The binding site on this archaeal DUF167 domain-containing protein poses a mixed chemical problem: aliphatic and aromatic side chains from strands and a helix lie among lysines and acidic loops. An antibody Fv must cover nonpolar surface while accommodating the charges around it. All structures and binding effects described here are inferred by computation, not observed.

Target sequence: MILRYQVEVEFHKDYVRVEGDKIFVGLKSRPERGEANMELIKKLAKYFGVSSSQVKIVSGWKSRTKIVEIGSEEEKV

Starting Fv: VH: EVQLVESGGGLVQPGGSLRLSCAASGFRFSRAWMNWVRQAPGKGLEWVGQIKTEYVGYTTHYAESVKGRFTISRDDSKNSLYLQMNSLKTEDTAVYYCARDLFGPRIIFDYWGQGTTVTVSS VL: DIVMTQTPLSLSVTPGQPASISCKSSQSLLGLFGSNLLNWVLQKPGQSPQRLIYEASNRYSGVPDRFSGSGSGTDFTLKISRVEAEDVGVYYCMQGKMPVTFGQGTKLEIK

Modelled complex:
Amino acid sequence: MILRYQVEVEFHKDYVRVEGDKIFVGLKSRPERGEANMELIKKLAKYFGVSSSQVKIVSGWKSRTKIVEIGSEEEKV
Amino acid sequence: EVQLVESGGGLVQPGGSLRLSCAASGFRFSRAWMNWVRQAPGKGLEWVGQIKTEYVGYTTHYAESVKGRFTISRDDSKNSLYLQMNSLKTEDTAVYYCARDLFGPRIIFDYWGQGTTVTVSS
Amino acid sequence: DIVMTQTPLSLSVTPGQPASISCKSSQSLLGLFGSNLLNWVLQKPGQSPQRLIYEASNRYSGVPDRFSGSGSGTDFTLKISRVEAEDVGVYYCMQGKMPVTFGQGTKLEIK
């Protein structure tokens, strides 16, 4: 099972708020050199209760607006 | 194998209290958002409430019909979910199920327990 | 709260014949990517509820392909192409926005 979300990132904050298929995320990291994207993946994995490998940024890697897919191991067959 | 087993149901008088338990196994309980759903005799399903994980502060939400009377809690070290029911009314008579939310934020109940029966009667 | 309305509330079907159950929501369940926050649950006689369909049209693993879900926005349908004896029970639609709400249920019987 794969669920797709539009993610809006805000820096210098620490939160996750989900509204349907939109996610609003506050990240503590600075917005450079992939550091924010690594924090984003970690934060979402913990929030959804999945592993980091089940969270993929599929577009918008350098943008505050991203598309993210969250996968479940129960769908890998 | 994911398993959810409810217990603690019984007969109680109006105004009384009862505590339900749900024992979980076969998955990472501490990573799952958990729910209570009830079914009055001969009636449909009614959502009672939800508890989230430690990461999100164990926050809870309740159906309006039970707010202020019911409290959901969990003990991740015992893989257990609880429902404390106070000030019980006859309309709380139901089979109570615990249910796992598949992806937390999107409420999709993928596994349900067998249920435990609560009867509120004089 | 989002009201979920099922029709019919009771359905009696000859084995091998199709069945169709309607679910209407008081608000749109459509998301940004064309997905709908609508699920179907089956409760067989004497059993607890079990998963059937998620996000309007996706079958869970182990659900027979004679079950299909469709619809979008406020209007959803569950179809069984050829009803079998094991399909008897009560079918509920439920919506996944807080607070969670269920349809009234549709009882499927074999005649």

Numbering is sequential along each chain and follows no antibody scheme. Each design mutates the running best, initially the starting Fv.

## Design 1

The mutations are heavy-chain V to M at position 56 and R to H at position 106, and light-chain F to Q at position 33. The valine touches target Y47. The arginine contacts target L3, Y5 and D21 and hydrogen-bonds to the R4 backbone; the phenylalanine meets target R4, Y5, Q6, D21 and I67.

The prediction is a large loss of binding. No reliable pose emerges, so the cause is unresolved.

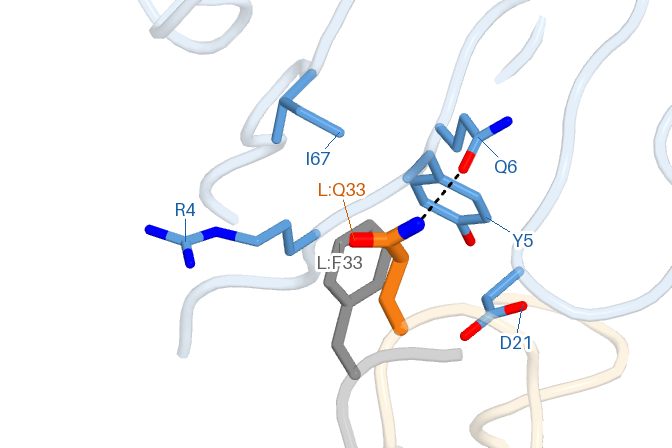
Light-chain F to Q at position 33 beside target R4, Y5, Q6, D21 and I67, with the old side chain gray, the new orange and the target blue. Throughout, dashed lines are the polar contacts of just the one model drawn; the text follows the consensus of the predictions, so the two can differ.

## Design 2

Light-chain L to I at position 32 alters a CDR-L1 contact with target Q6, D21 and K22. Predicted affinity is about the same. Isoleucine keeps these contacts and the backbone hydrogen bond to D21, suggesting that either branching pattern fits.

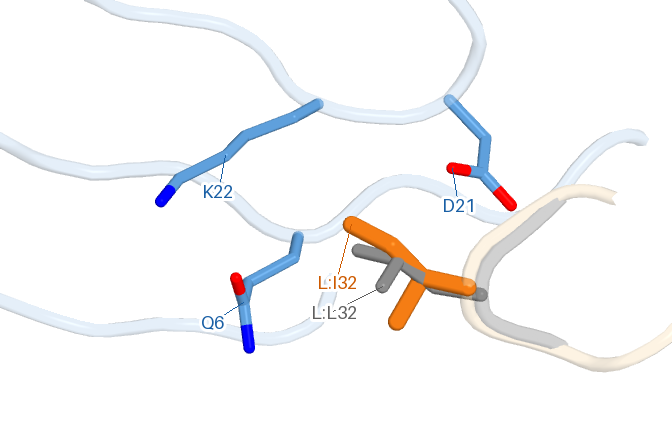
Light-chain L to I at position 32, with target Q6, D21 and K22.

## Design 3

Light-chain N to K at position 58 changes a CDR-L2 residue without persistent target contact. So mutated, the Fv is expected to bind about as strongly. Lysine also stays clear, which probably explains the tolerance.

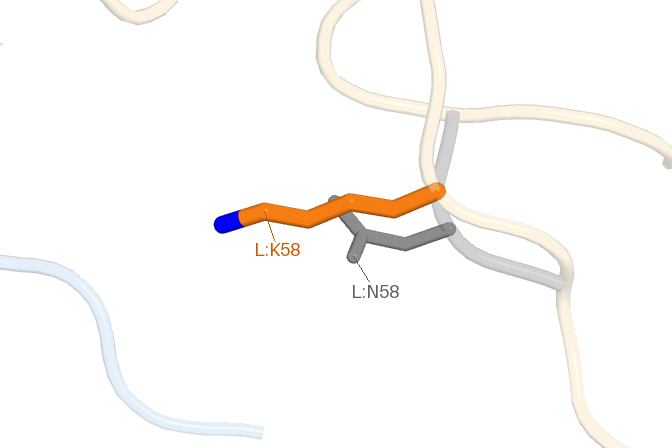
Light-chain N to K at position 58, with no target residue close enough to show.

## Design 4

Heavy-chain Y to E at position 55 accompanies light-chain G to E at position 31. The tyrosine rests against target K46 and Y47; the glycine grazes target D21. The computed verdict is a loss of binding. Without a dependable pose, contacts cannot explain it.

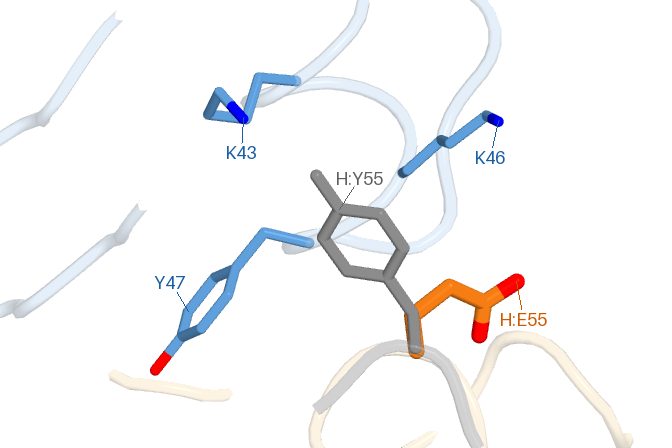
Heavy-chain Y to E at position 55, with target K43, K46 and Y47.

## Design 5

Heavy-chain Y to W at position 55, beside target K46 and Y47, joins light-chain G to E at position 31, beside target D21. The predicted outcome is essentially unchanged affinity.

Tryptophan adds target V16 and K43. Glutamate meets target G20 and hydrogen-bonds to the D21 backbone, but approaches that residue's like charge. The comparison with design 4 implicates heavy-chain E55, perhaps because a carboxylate covers the helix poorly.

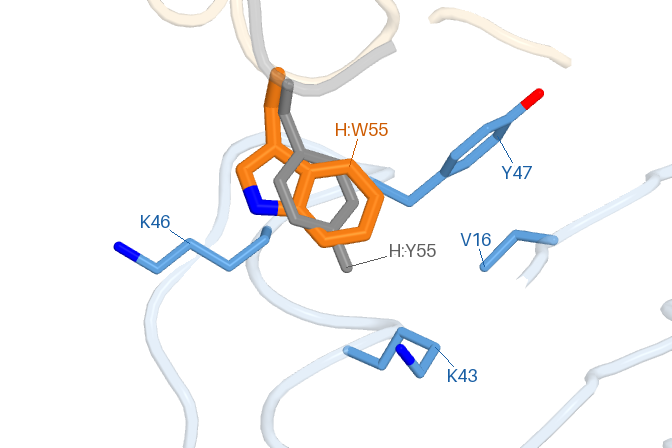
Heavy-chain Y to W at position 55, with target V16, K43, K46 and Y47.

## Design 6

Light-chain L to N at position 32 replaces the leucine against target Q6, D21 and K22. This Fv is predicted to bind about as strongly. Asparagine loses Q6 but retains K22 and the backbone hydrogen bond to D21, which apparently needs no particular side chain.

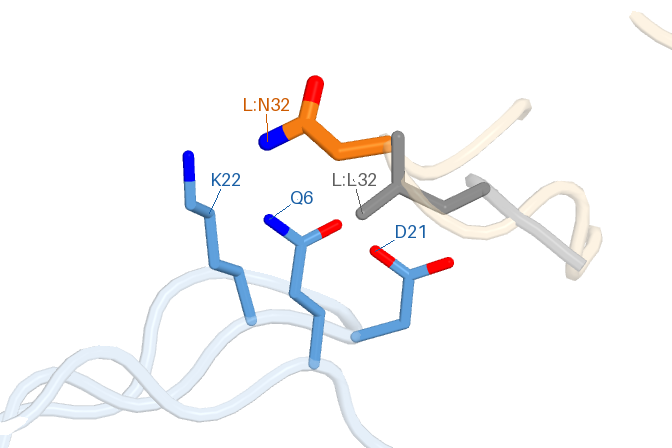
Light-chain L to N at position 32, with target Q6, D21 and K22.

## Design 7

Heavy-chain Y to W at position 55 alone enlarges the ring against target K46 and Y47. The binding prediction is no appreciable change. Tryptophan also reaches target K43, a contact that seems to add little.

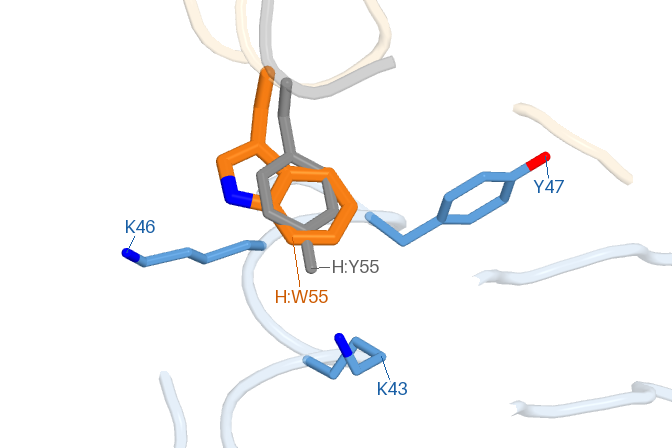
Heavy-chain Y to W at position 55, with target K43, K46 and Y47.

## Design 8

Heavy-chain W to F at position 33 is paired with light-chain Y to L at position 54, in the framework. The original residues touch target Y47 and M1, respectively. Modelled affinity stays about level. Both contacts survive, so smaller nonpolar groups appear sufficient.

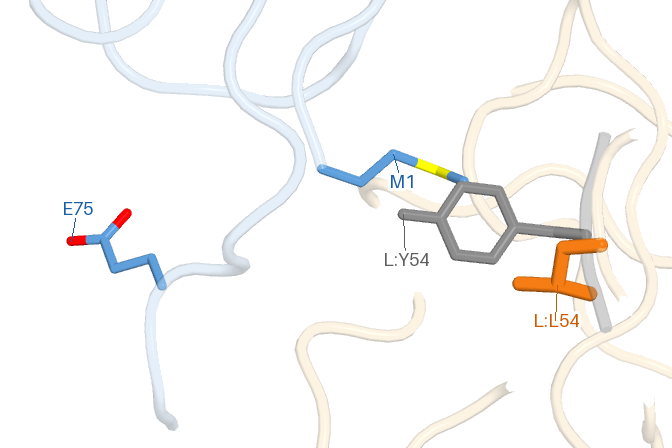
Light-chain Y to L at position 54, with target M1 and E75.

## Design 9

Heavy-chain R to Y at position 100 replaces a CDR-H3 residue that brushes target E74. The mutant is expected to bind about as well. Tyrosine makes no lasting contact. Heavy-chain R28 gains a salt bridge to target E75 and heavy-chain Y111 a hydrogen bond to E74, while heavy-chain P105 leaves target V18; these shifts may cancel. The starting Fv remains the running best.

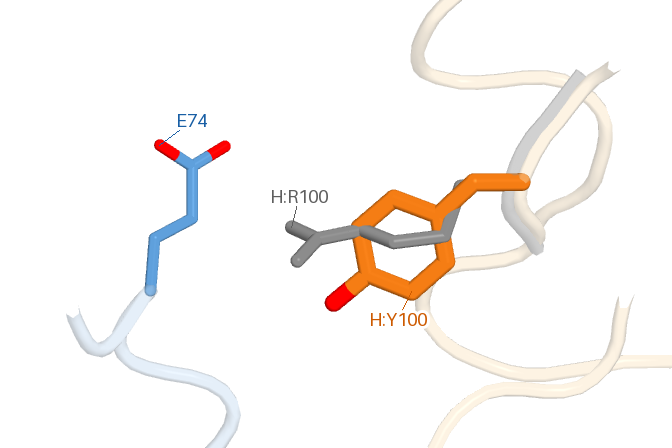
Heavy-chain R to Y at position 100, with target E74.

## Design 10

Heavy-chain F to I at position 103 and D to A at position 110 both lie in CDR-H3. The phenylalanine contacts target M1, L3, F48, G71 and S72; the aspartate has no stable target partner. The prediction is a large gain in binding, and this becomes the running best.

Isoleucine retains L3, F48 and S72, alanine remains out of contact, and heavy-chain W33 gains a hydrogen bond to the target Y47 backbone. A smaller hydrophobe may seat better, or removing the charge may reshape the loop; the two mutations are not separated.

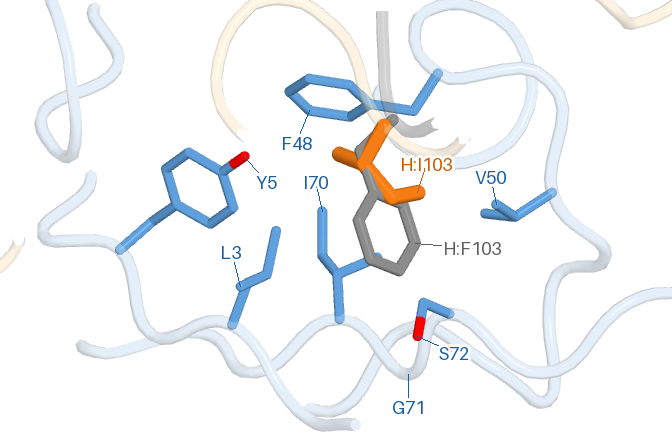
Heavy-chain F to I at position 103, with target L3, F48, V50 and S72 among its neighbours.

## Design 11

Heavy-chain Y to R at position 55 replaces the CDR-H2 ring against target K46 and Y47. The predicted outcome is little change in affinity, and tyrosine stays. Arginine keeps only K46, though new contacts elsewhere with target V18 and G20 may compensate.

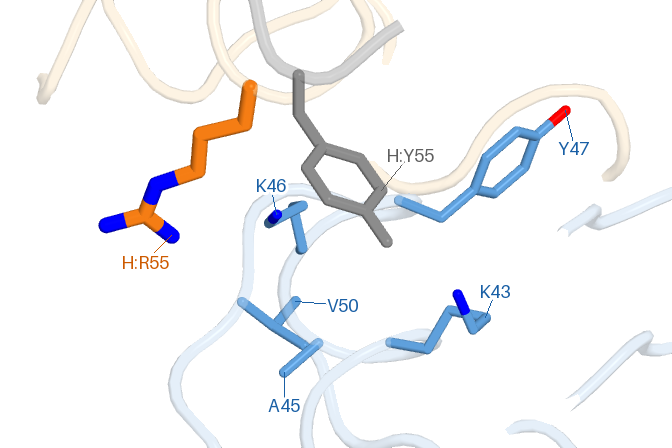
Heavy-chain Y to R at position 55, near target K43, K46 and Y47.

## Design 12

Light-chain G to L at position 31 adds a side chain where glycine skims target D21. So mutated, the Fv is predicted to bind more strongly and becomes the running best.

Leucine lies against target G20 and D21, although D21 loses its contact with heavy-chain R106 and its hydrogen bond with light-chain S35. Leucine plausibly covers this loop without the repulsion that glutamate risks in design 5.

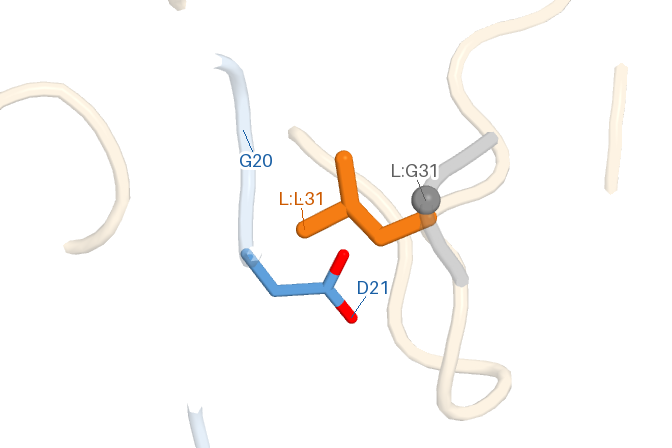
Light-chain G to L at position 31, with target G20 and D21.

## Design 13

Heavy-chain R to Y at position 106 replaces the arginine that lies along target L3 and Y5 and hydrogen-bonds to the R4 backbone. The computed verdict is a large loss of binding, so arginine stays.

Tyrosine keeps L3 and Y5, adds target F48 and hydrogen-bonds to the target G20 backbone. However, the R4 bond disappears and light-chain L32 leaves target Q6. A rigid ring probably cannot reproduce arginine's fit along the strand.

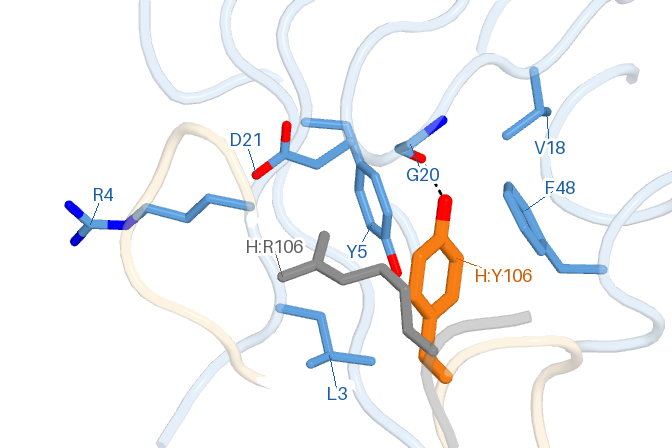
Heavy-chain R to Y at position 106, near target L3, R4, Y5, G20 and F48.

## Design 14

Heavy-chain F to K at position 27 accompanies light-chain L to F at position 32 and Y to N at position 54. The old phenylalanine grazes target E75, the leucine touches target Q6 and K22, and the tyrosine meets target M1. The predicted outcome is a gain of affinity, and all three enter the running best.

Lysine has no persistent contact, while both light-chain replacements keep their partners. Heavy-chain I103 gains target V50, but the hydrogen bond to target Y47, a salt bridge to E75 and some packing against target D21 disappear. These contacts neither clearly explain the gain nor single out one mutation.

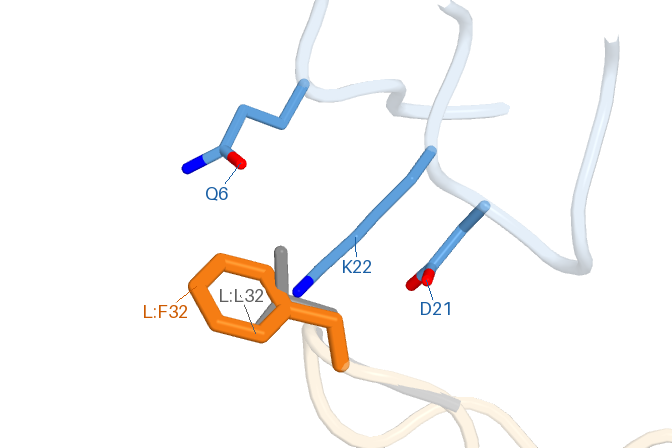
Light-chain L to F at position 32, with target Q6, D21 and K22.

## Design 15

Heavy-chain Y to L at position 111 joins light-chain Y to D at position 60 and S to T at position 61. The first tyrosine hydrogen-bonds to target E74, the second touches target M1, and the serine brushes target E75 and V77. This Fv is expected to bind less strongly and is set aside.

Leucine and aspartate both disengage, and light-chain N54 also leaves M1. Threonine hydrogen-bonds to E74, but this may not offset uncovering the methionine.

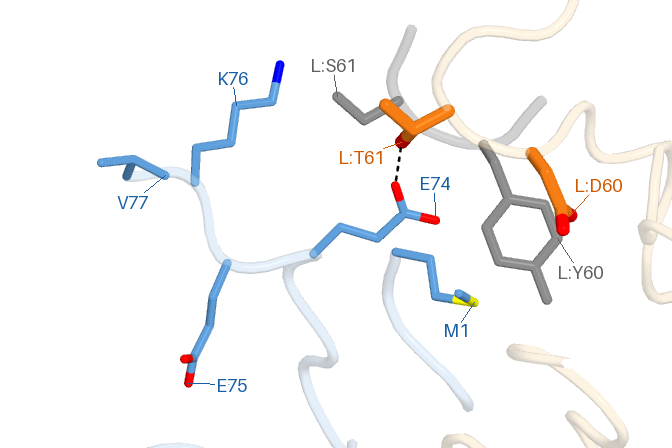
Light-chain Y to D at position 60 and S to T at position 61, near target M1, E74, E75 and V77.

## Design 16

Heavy-chain R to Q at position 31 and R to K at position 106 accompany light-chain S to G at position 61. The first arginine touches target G49, the second engages target L3, R4 and Y5, and the serine skims target E75 and V77. The prediction is a large loss of binding, and the running best stands.

Glutamine keeps G49, lysine preserves even the R4 backbone bond, and glycine grazes target E74. Light-chain Y60 leaves target M1. The contacts explain little; losing the guanidinium at position 106 may matter, but is not isolated here.

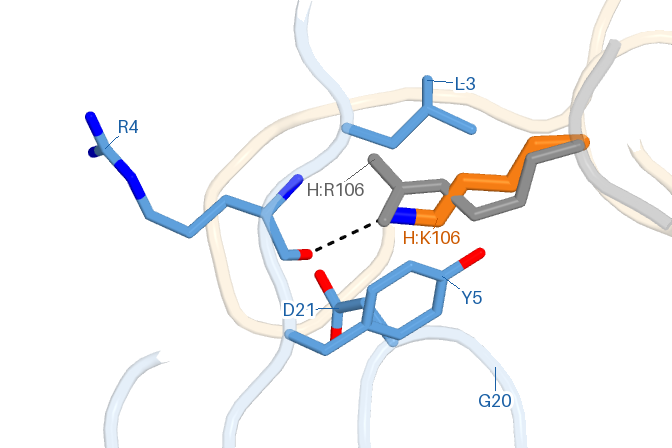
Heavy-chain R to K at position 106, with target L3, R4, Y5, G20 and D21.

## What the predictions favor

Design 14 is the best overall, with predicted binding far above the start. It carries heavy-chain K27, I103 and A110 and light-chain L31, F32 and N54.

Final Fv: VH: EVQLVESGGGLVQPGGSLRLSCAASGKRFSRAWMNWVRQAPGKGLEWVGQIKTEYVGYTTHYAESVKGRFTISRDDSKNSLYLQMNSLKTEDTAVYYCARDLIGPRIIFAYWGQGTTVTVSS VL: DIVMTQTPLSLSVTPGQPASISCKSSQSLLLFFGSNLLNWVLQKPGQSPQRLINEASNRYSGVPDRFSGSGSGTDFTLKISRVEAEDVGVYYCMQGKMPVTFGQGTKLEIK

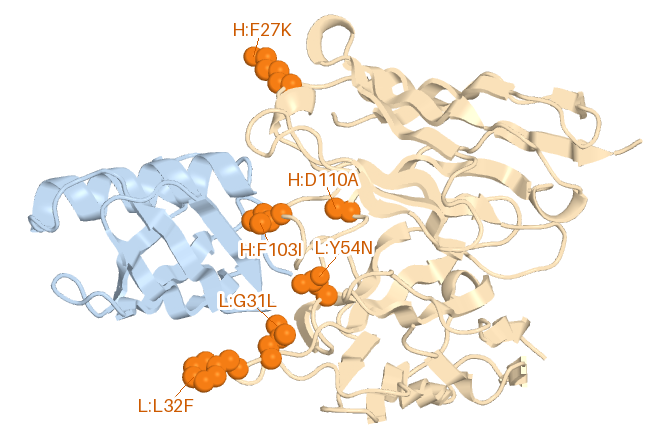
The final complex, with the target pale blue, the binder pale orange and side chains that differ from the start as orange spheres.

The predictions favor an interface built on CDR-H3 and CDR-L1. In the heavy chain, this means arginine at 106 along the target L3–Y5 strand, and a compact hydrophobe at 103 against target L3 and F48, together with alanine at 110. In the light chain, it means leucine at 31 over target G20 and D21, with phenylalanine retained at 33 against the strand. Light-chain position 32 accepts varied side chains while its backbone bonds to D21.

Around this core, heavy-chain aromatics at 33 and 55 cover target Y47 and tolerate some substitution. Tyrosines at heavy-chain 111 and light-chain 60 engage target E74 and M1 and appear worth keeping.

The predictions chiefly disfavor replacing heavy-chain R106: every design that does so fares far worse, although only tyrosine is tested alone. More tentatively, they disfavor glutamate at heavy-chain 55 and combinations that uncover target M1.